# Minibinder design against a Hyphomicrobiales GIY-YIG protein

The target was a GIY-YIG domain-containing protein from Hyphomicrobiales, possibly a single domain of it. The site was a largely hydrophobic surface formed by helices near its two termini, bordered by loops and charged side chains.

Target sequence: MNARFAATVARAPEIFRQLEASGPIDLKSIGRRKAPGLYAFFENGVCVHVGRTRDIAQRIRSHRAGSHLKATFAFKRARGVLGRVATYTKLGSRAHLMSSDEVFAAEFRRQVALVAAMTVKFVEVEDPLEQHFAEAYCALEWGLDLSEFSTH

Starting minibinder, 81 residues in three helices: HFEFSEEEEEEPFQALAQQLQSPSFRQIMEQVVKYLRKKIEEEEEEMEEEDDDDDEEEKKIFKELKQKAKEFEKFLDELDQ

Folding the sequences together gives this model.
């Protein structure tokens, strides 16, 4: 393990403290802020999601969009609520669920609204390796289930 | 003098080794390494099945993560005495 990487790993607790201590993003003033880093969603004061991005403004807009291709956290929450299993099969695909399952489509729209109301915190992290390590570190610090942390 | 300062190369390792003396930090980092290895394995399987070639930079990042996660796991094992 080289020295740069050791420093990358060692920085994860500081990144977590910065993210936790950050004030909520003012979503009305975020505009076109193109900054890489980690973000966290809080529902009723409890962290429910940690993610990484290369463009915070775009990523937040994506999570708040009505598109199942962009609002991936809301989609994952809708699957969890309705017991739909994430699969790569045609029947379990995101497109199929949205087009053929009216109950799922309604729940997805409800989840988009819930995610849009969440508090968002952000910390800038330039290095992609730091982002990945700190993302996992933050998720564990907040007690998130890492199996639900997958990109599906 | 072309010889590298051993102190410069060792300072980040010594700082990390000191942090890992904390049982709570050590436990979290062991879980981080397990998660990253699992995530990389899942992404490798997904790429093979879907023939995903859309993001070559992301593929590079995952390959680097795979290598670094293995190196870090070995580092943790060397400290586990």
């Amino acid at each position: 393990m080289n020295a740069r990487f050791a420093a990358t790993v060692a920085r994860a607790p500081e990144i977590f403290r910065q993210l936790e201590a950050s004030g909520p993003i003012d979503l009305k003033s975020i505009g076109r802020r193109k900054a890489p880093g980690l973000y966290a969603f809080f529902e009723n004061g409890v962290c429910v999601h940690v993610g990484r991005t290369r463009d915070i403004a775009q990523r937040i807009r994506s999570h708040r969009a009505g598109s199942h291709l962009k609002a991936t956290f809301a989609f994952k929450r809708a699957r969890g609520v309705l017991g739909r299993v994430a699969t790569y099969t045609k029947l379990g695909s995101r497109a199929h669920l949205m087009s053929s399952d009216e109950v799922f489509a309604a729940e997805f729209r409800r989840q988009v609204a819930l995610v849009a109301a969440m508090t968002v915190k952000f910390v800038e992290v330039e290095d992609p390796l730091e982002q990945h390590f700190a993302e996992a570190y933050c998720a564990l610090e907040w007690g998130l289930d890492l199996s639900e942390f997958s990109t599906h | 003098h072309f010889e590298f300062s051993e102190e410069e190369e060792e300072e980040p390792f010594q700082a990390l080794a000191q942090q890992l003396q904390s049982p709570s930090f050590r436990q979290i980092m062991e879980q981080v390494v397990k998660y990253l290895r699992k995530k990389i394995e899942e992404e490798e399987e997904e790429m093979e099945e879907e023939d995903d070639d859309d993001d070559e930079e992301e593929k590079k990042i995952f390959k680097e993560l795979k290598q670094k996660a293995k190196e870090f796991e070995k580092f943790l094992d060397e400290l586990d005495q």

All structures and effects on binding described here were computed rather than measured. Each variant was made from the template, meaning the best design at that point. Mutations always refer to the binder, and target residues are marked as such.

## The hydrophobic face

For the L16W/L36V variant, predicted affinity declined sharply. In the template, L16 of helix 1 lay against target M1, A6, V9 and A10, while L36 of helix 2 met target F133. The variant could not be placed reliably on the target. Tryptophan may have crowded its site, or valine may have fallen short of the ring, but neither was tried alone.

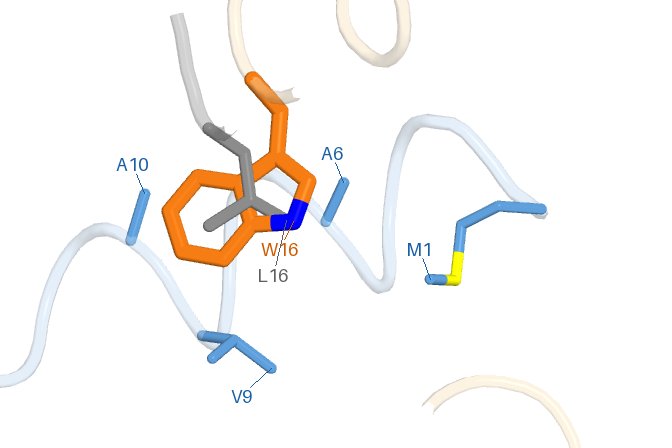
L16W beside target M1, A6, V9 and A10, with the old side chain gray, the new one orange and target residues blue. Each close-up shows one of several predicted models, with close polar atoms joined by dashes; only those that persist from model to model count as bonds in the text.

The F25W/Y35W variant seemed, in the prediction, to bind less strongly than the template. On helix 2, F25 had contacted target P13 and Y137, and Y35 had contacted target A136, L146 and F149. No dependable binding geometry emerged, so excess bulk at either position was only a possible explanation.

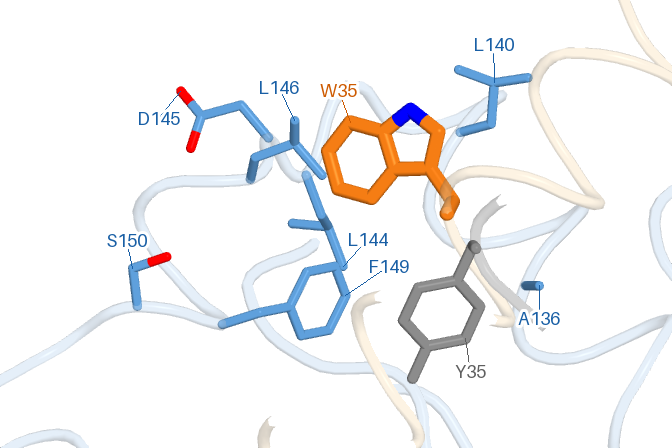
Y35W near target A136, L140, L146 and F149.

The Y35L form was predicted to grip the target more tightly and became the template. Leucine kept the contacts with target A136, L146 and F149, and the binder's neighboring L36 gained one with target A136. A smaller aliphatic side chain may have let helix 2 settle more snugly against this nonpolar patch.

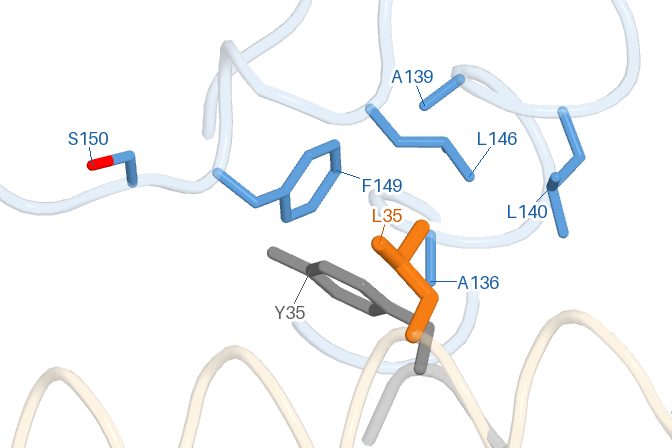
Y35L among target A136, A139, L140, L146 and F149.

When introduced into this binder, F62I had no clear effect on computed binding and was not kept. F62 on helix 3 had rested against target H132, which isoleucine only grazed, and binder M29 lost its contact with target V9. Neither contact appeared decisive.

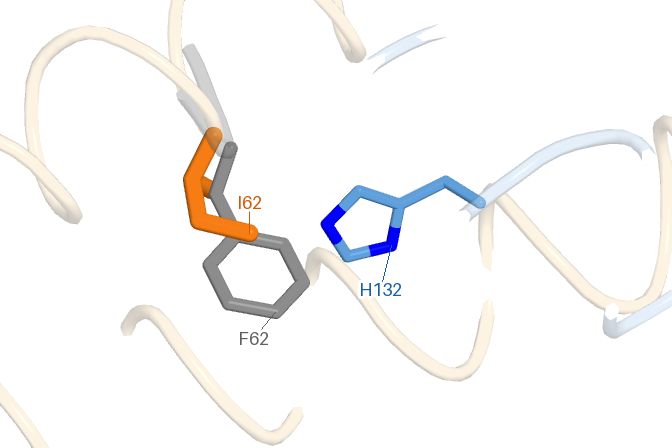
F62I beside target H132.

The L16I/I28A variant's predicted engagement with the target faded greatly. I16 retained target M1 and V9 but lost A6 and A10. On helix 2, I28 had spanned target Y137, L140 and E141, whereas alanine scarcely reached L140. Binder P12, F25 and L35 also shed contacts. Both a change in branching and a loss of volume may have loosened the packing, though their shares were not separated.

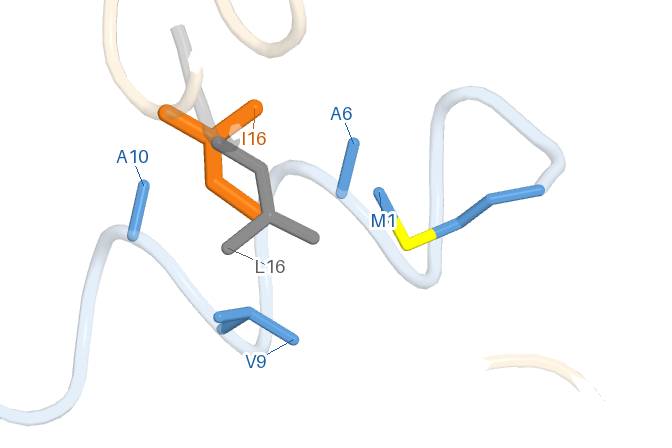
L16I with target M1, A6, V9 and A10.

## Around the target's N-terminus

For the E71R/F72Y variant, modelled affinity fell steeply. On helix 3, E71 had touched target M1, and F72 had covered target M1 and V9. The variant gave no trustworthy placement. Burying a tyrosine hydroxyl among nonpolar side chains could have been costly, but the charge reversal could also have contributed.

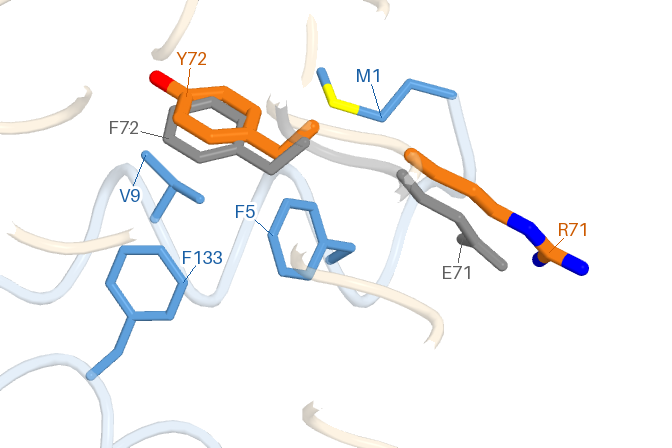
F72Y and E71R near target M1, F5, V9 and F133.

The F13Y/L36F variant was predicted to bind far less strongly than the template. F13 on helix 1 had lain across target M1, N2, A3 and A6, while tyrosine merely brushed A6. F36 kept leucine's partners, target H132, F133 and A136, but binder L35 lost target A136. The hydroxyl may have displaced the ring at position 13, or the larger F36 may have disturbed its neighbor.

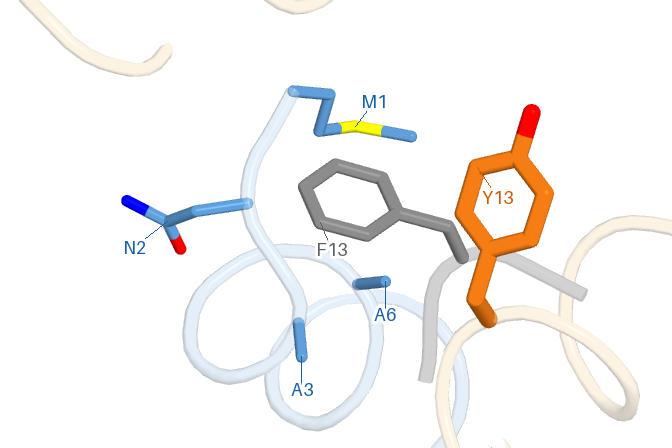
F13Y beside target M1, N2, A3 and A6.

Introducing K68R improved predicted binding, and the mutation was carried forward. Lysine on helix 3 had contacted target F5, and arginine reached target N2 as well. Its broad, flat guanidinium group plausibly suited an aromatic ring and a nearby amide. The gain came although binder L16 lost target M1 and binder F25 lost target Y137.

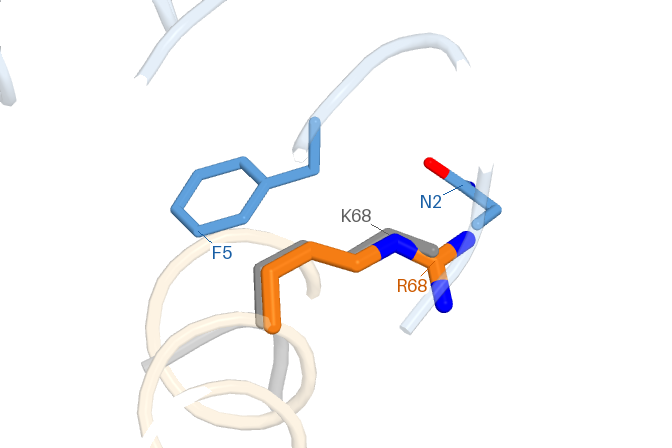
K68R with target N2 and F5.

The E9Q variant's engagement was expected to remain steady, so the template stood. E9, in a binder loop, had only skimmed target A3, and glutamine made no lasting contact. Removing this peripheral charge seemed unimportant, as did a new contact between binder E42 and target S150.

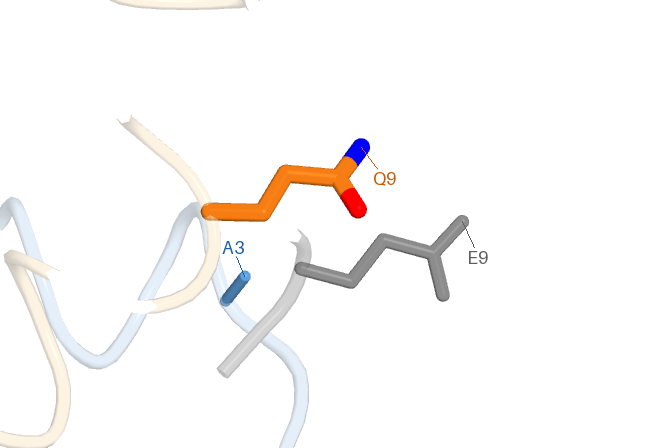
E9Q near target A3.

## Along the target's C-terminal helix

For the Q31R/V32A variant, predicted affinity improved, and both helix 2 mutations entered the template. R31 stayed against target L140, as glutamine had. V32 had touched target F133, A136, Y137 and L140, of which alanine kept only F133. Binder L16, M29 and L36 gained target M1, P13 and H132, respectively, while P12 lost target A6 and A7, and Q19 lost its hydrogen bond to the target A10 backbone. The smaller residue may have let the binder reseat, although arginine could equally have contributed.

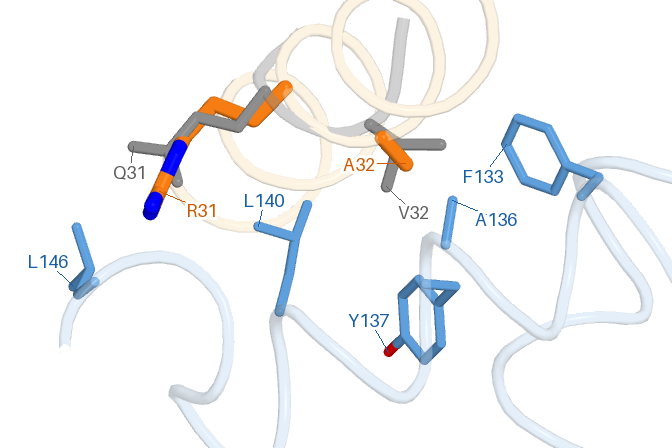
V32A and Q31R facing target F133, A136, Y137 and L140.

The K39R variant seemed, by computation, to bind about as strongly as the template and was not adopted. Both side chains formed a salt bridge from helix 2 to target E135, suggesting that either positive group could serve.

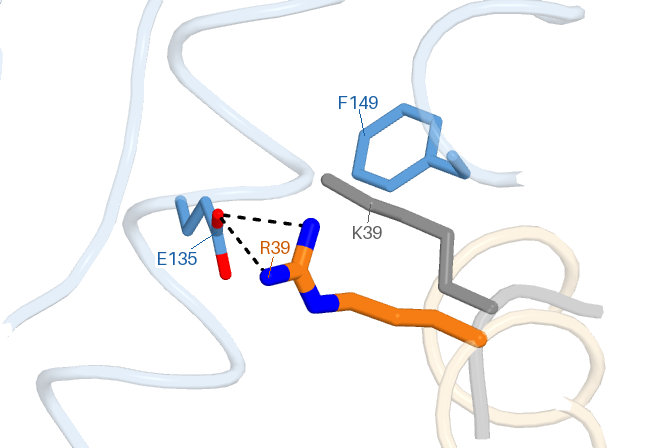
K39R with target E135 and F149.

The V33T/L35Y form was modelled to grip the target less tightly. V33 had leaned on target F133, which the more polar threonine hardly met. Tyrosine at position 35 kept target A136 but exchanged L140 and D145 for L146 and F149. New contacts from binder P12, F25 and A32 did not compensate. The result agreed with the earlier preference for leucine, though V33T may have shared the blame.

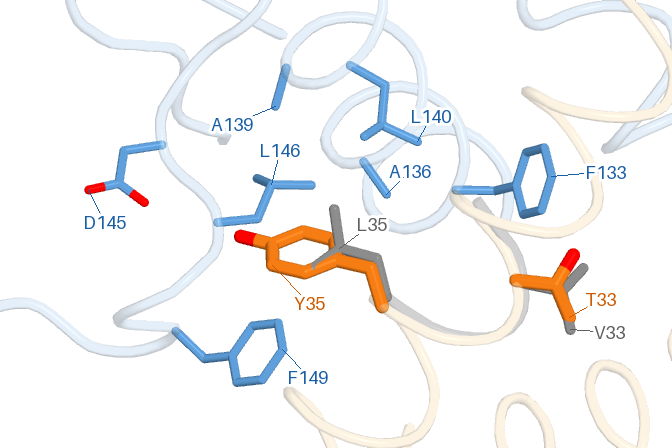
L35Y and V33T near target F133, A136, L140, L146 and F149.

## The target's aromatic pair and the polar rim

When introduced together, F13Q and A69L improved predicted binding, and both were retained. Q13 gave up much of phenylalanine's packing but kept target A3 and hydrogen-bonded to the backbone of target M1. On helix 3, A69 had scarcely reached target F5, whereas leucine bridged target F5 and F133. Binder L16 gained target A10, and target F5 gained binder L65 while losing F72. The hydrogen bond, better filling between the aromatic rings, or both could explain the improvement.

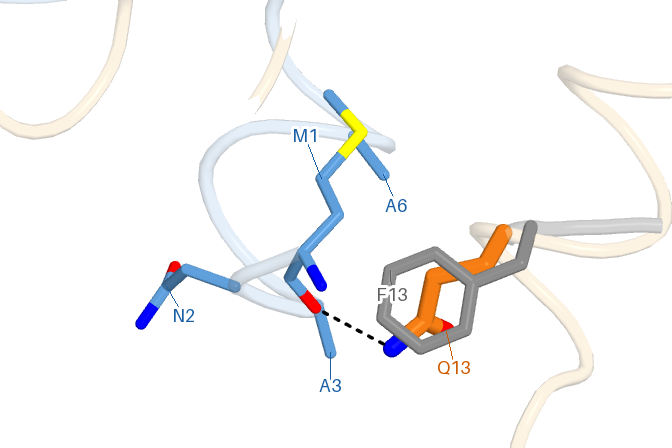
F13Q beside target M1, N2, A3 and A6.

The E49K variant's computed engagement remained level, leaving the template unchanged. E49 on helix 2 had made only glancing contact with target K90 and H152, and lysine found no stable partner. The position was probably too peripheral for its charge to matter.

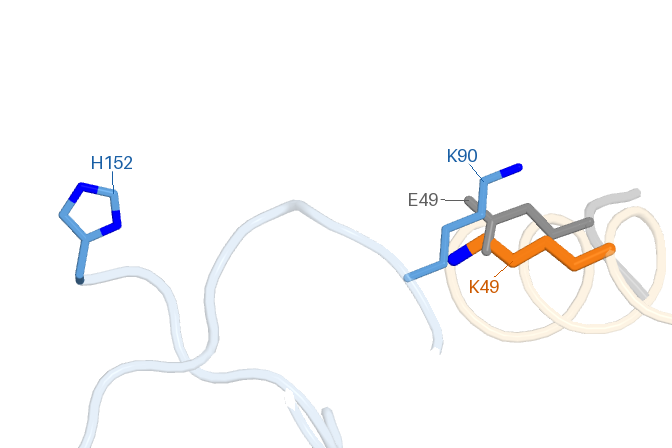
E49K near target K90 and H152.

For the E71D variant, predicted affinity held steady, and E71 stayed. Glutamate by then only brushed target M1 and N2, and the shorter aspartate had no persistent contact, so there was apparently little to lose. Binder L35 picked up target F149 without evident benefit.

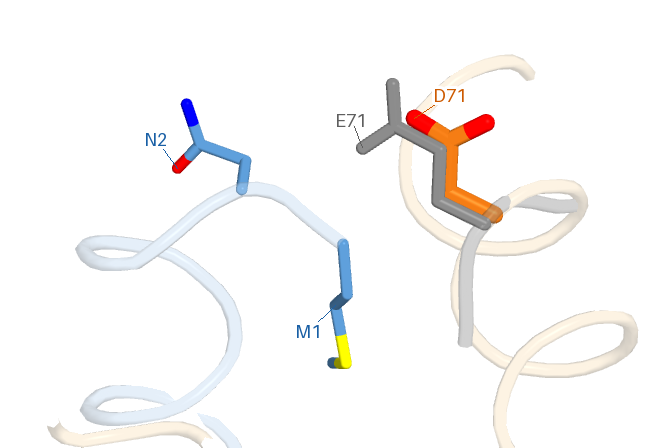
E71D near target M1 and N2.

The E58D/I61V variant was expected to bind about as strongly as the template and was set aside. On helix 3, E58 had formed a salt bridge with target R52 and a hydrogen bond with target H132, while aspartate paired with target R54 instead. Valine preserved isoleucine's contact with target P128. One ion pair may simply have replaced the other.

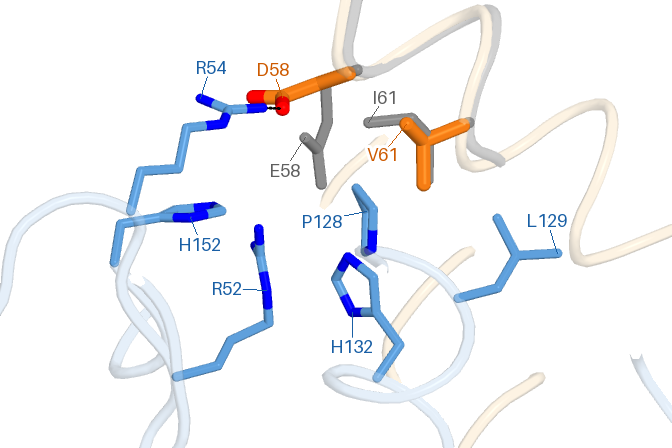
I61V and E58D with target R52, R54, P128 and H132.

The E43R form was predicted to grip the target about as tightly and was not kept. E43 on helix 2 had rested on target F149, but arginine held no regular contact. Binder E58 lost its bonds to target R52 and H132, while binder E49 gained target Y88. These rim interactions appeared dispensable or interchangeable.

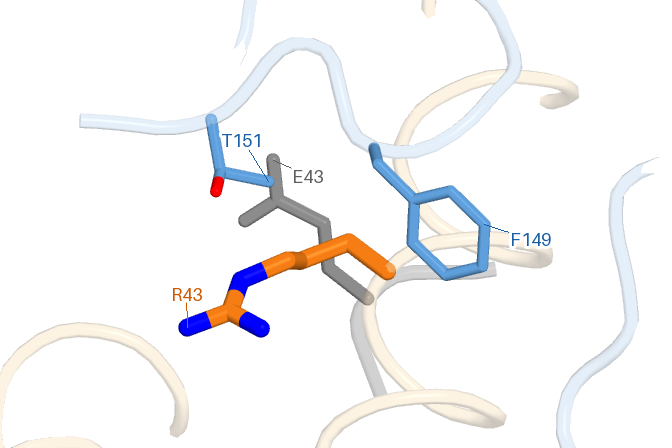
E43R near target F149 and T151.

## The interface as a whole

The best design carried F13Q, Q31R, V32A, Y35L, K68R and A69L. It was predicted to bind far better than the starting design, with a confidently modelled interface.

Final sequence: HFEFSEEEEEEPQQALAQQLQSPSFRQIMERAVKLLRKKIEEEEEEMEEEDDDDDEEEKKIFKELKQRLKEFEKFLDELDQ

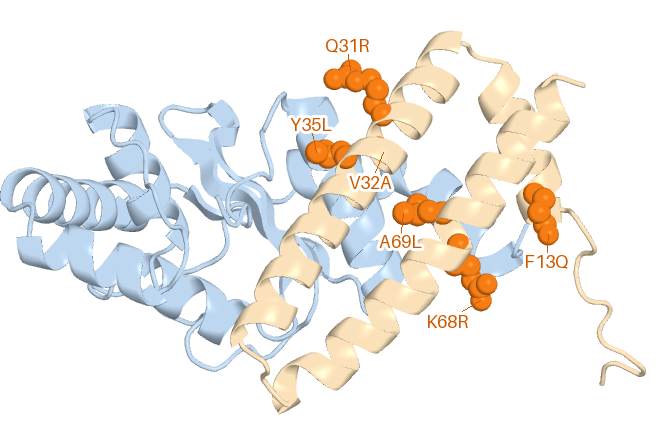
The final complex, with the target pale blue, the binder pale orange and side chains that differ from the start as orange spheres.

The predictions favored a mostly aliphatic binder core: L16 against the target's N-terminal helix, I28 and M29 around target Y137, L35 beside target A136 and L140, and L36 and L69 on target F133. Binder F72 covered target M1 and V9. Only leucine at 35 and arginine at 68 were shown to help individually. A small A32 with R31, and a hydrogen-bonding Q13 with L69, were favored as pairs.

At the rim, the predictions accepted lysine or arginine at binder position 39, opposite target E135, and either acid at 58, near target R52 and R54. Charge changes at binder positions 9, 43 and 49 offered nothing. The changes to avoid, all inferred from paired mutations, were larger aromatics at 16, 25, 35 or 36, β-branched replacements for L16 or L36, truncation of I28, and added hydroxyls at 13, 33 or 72.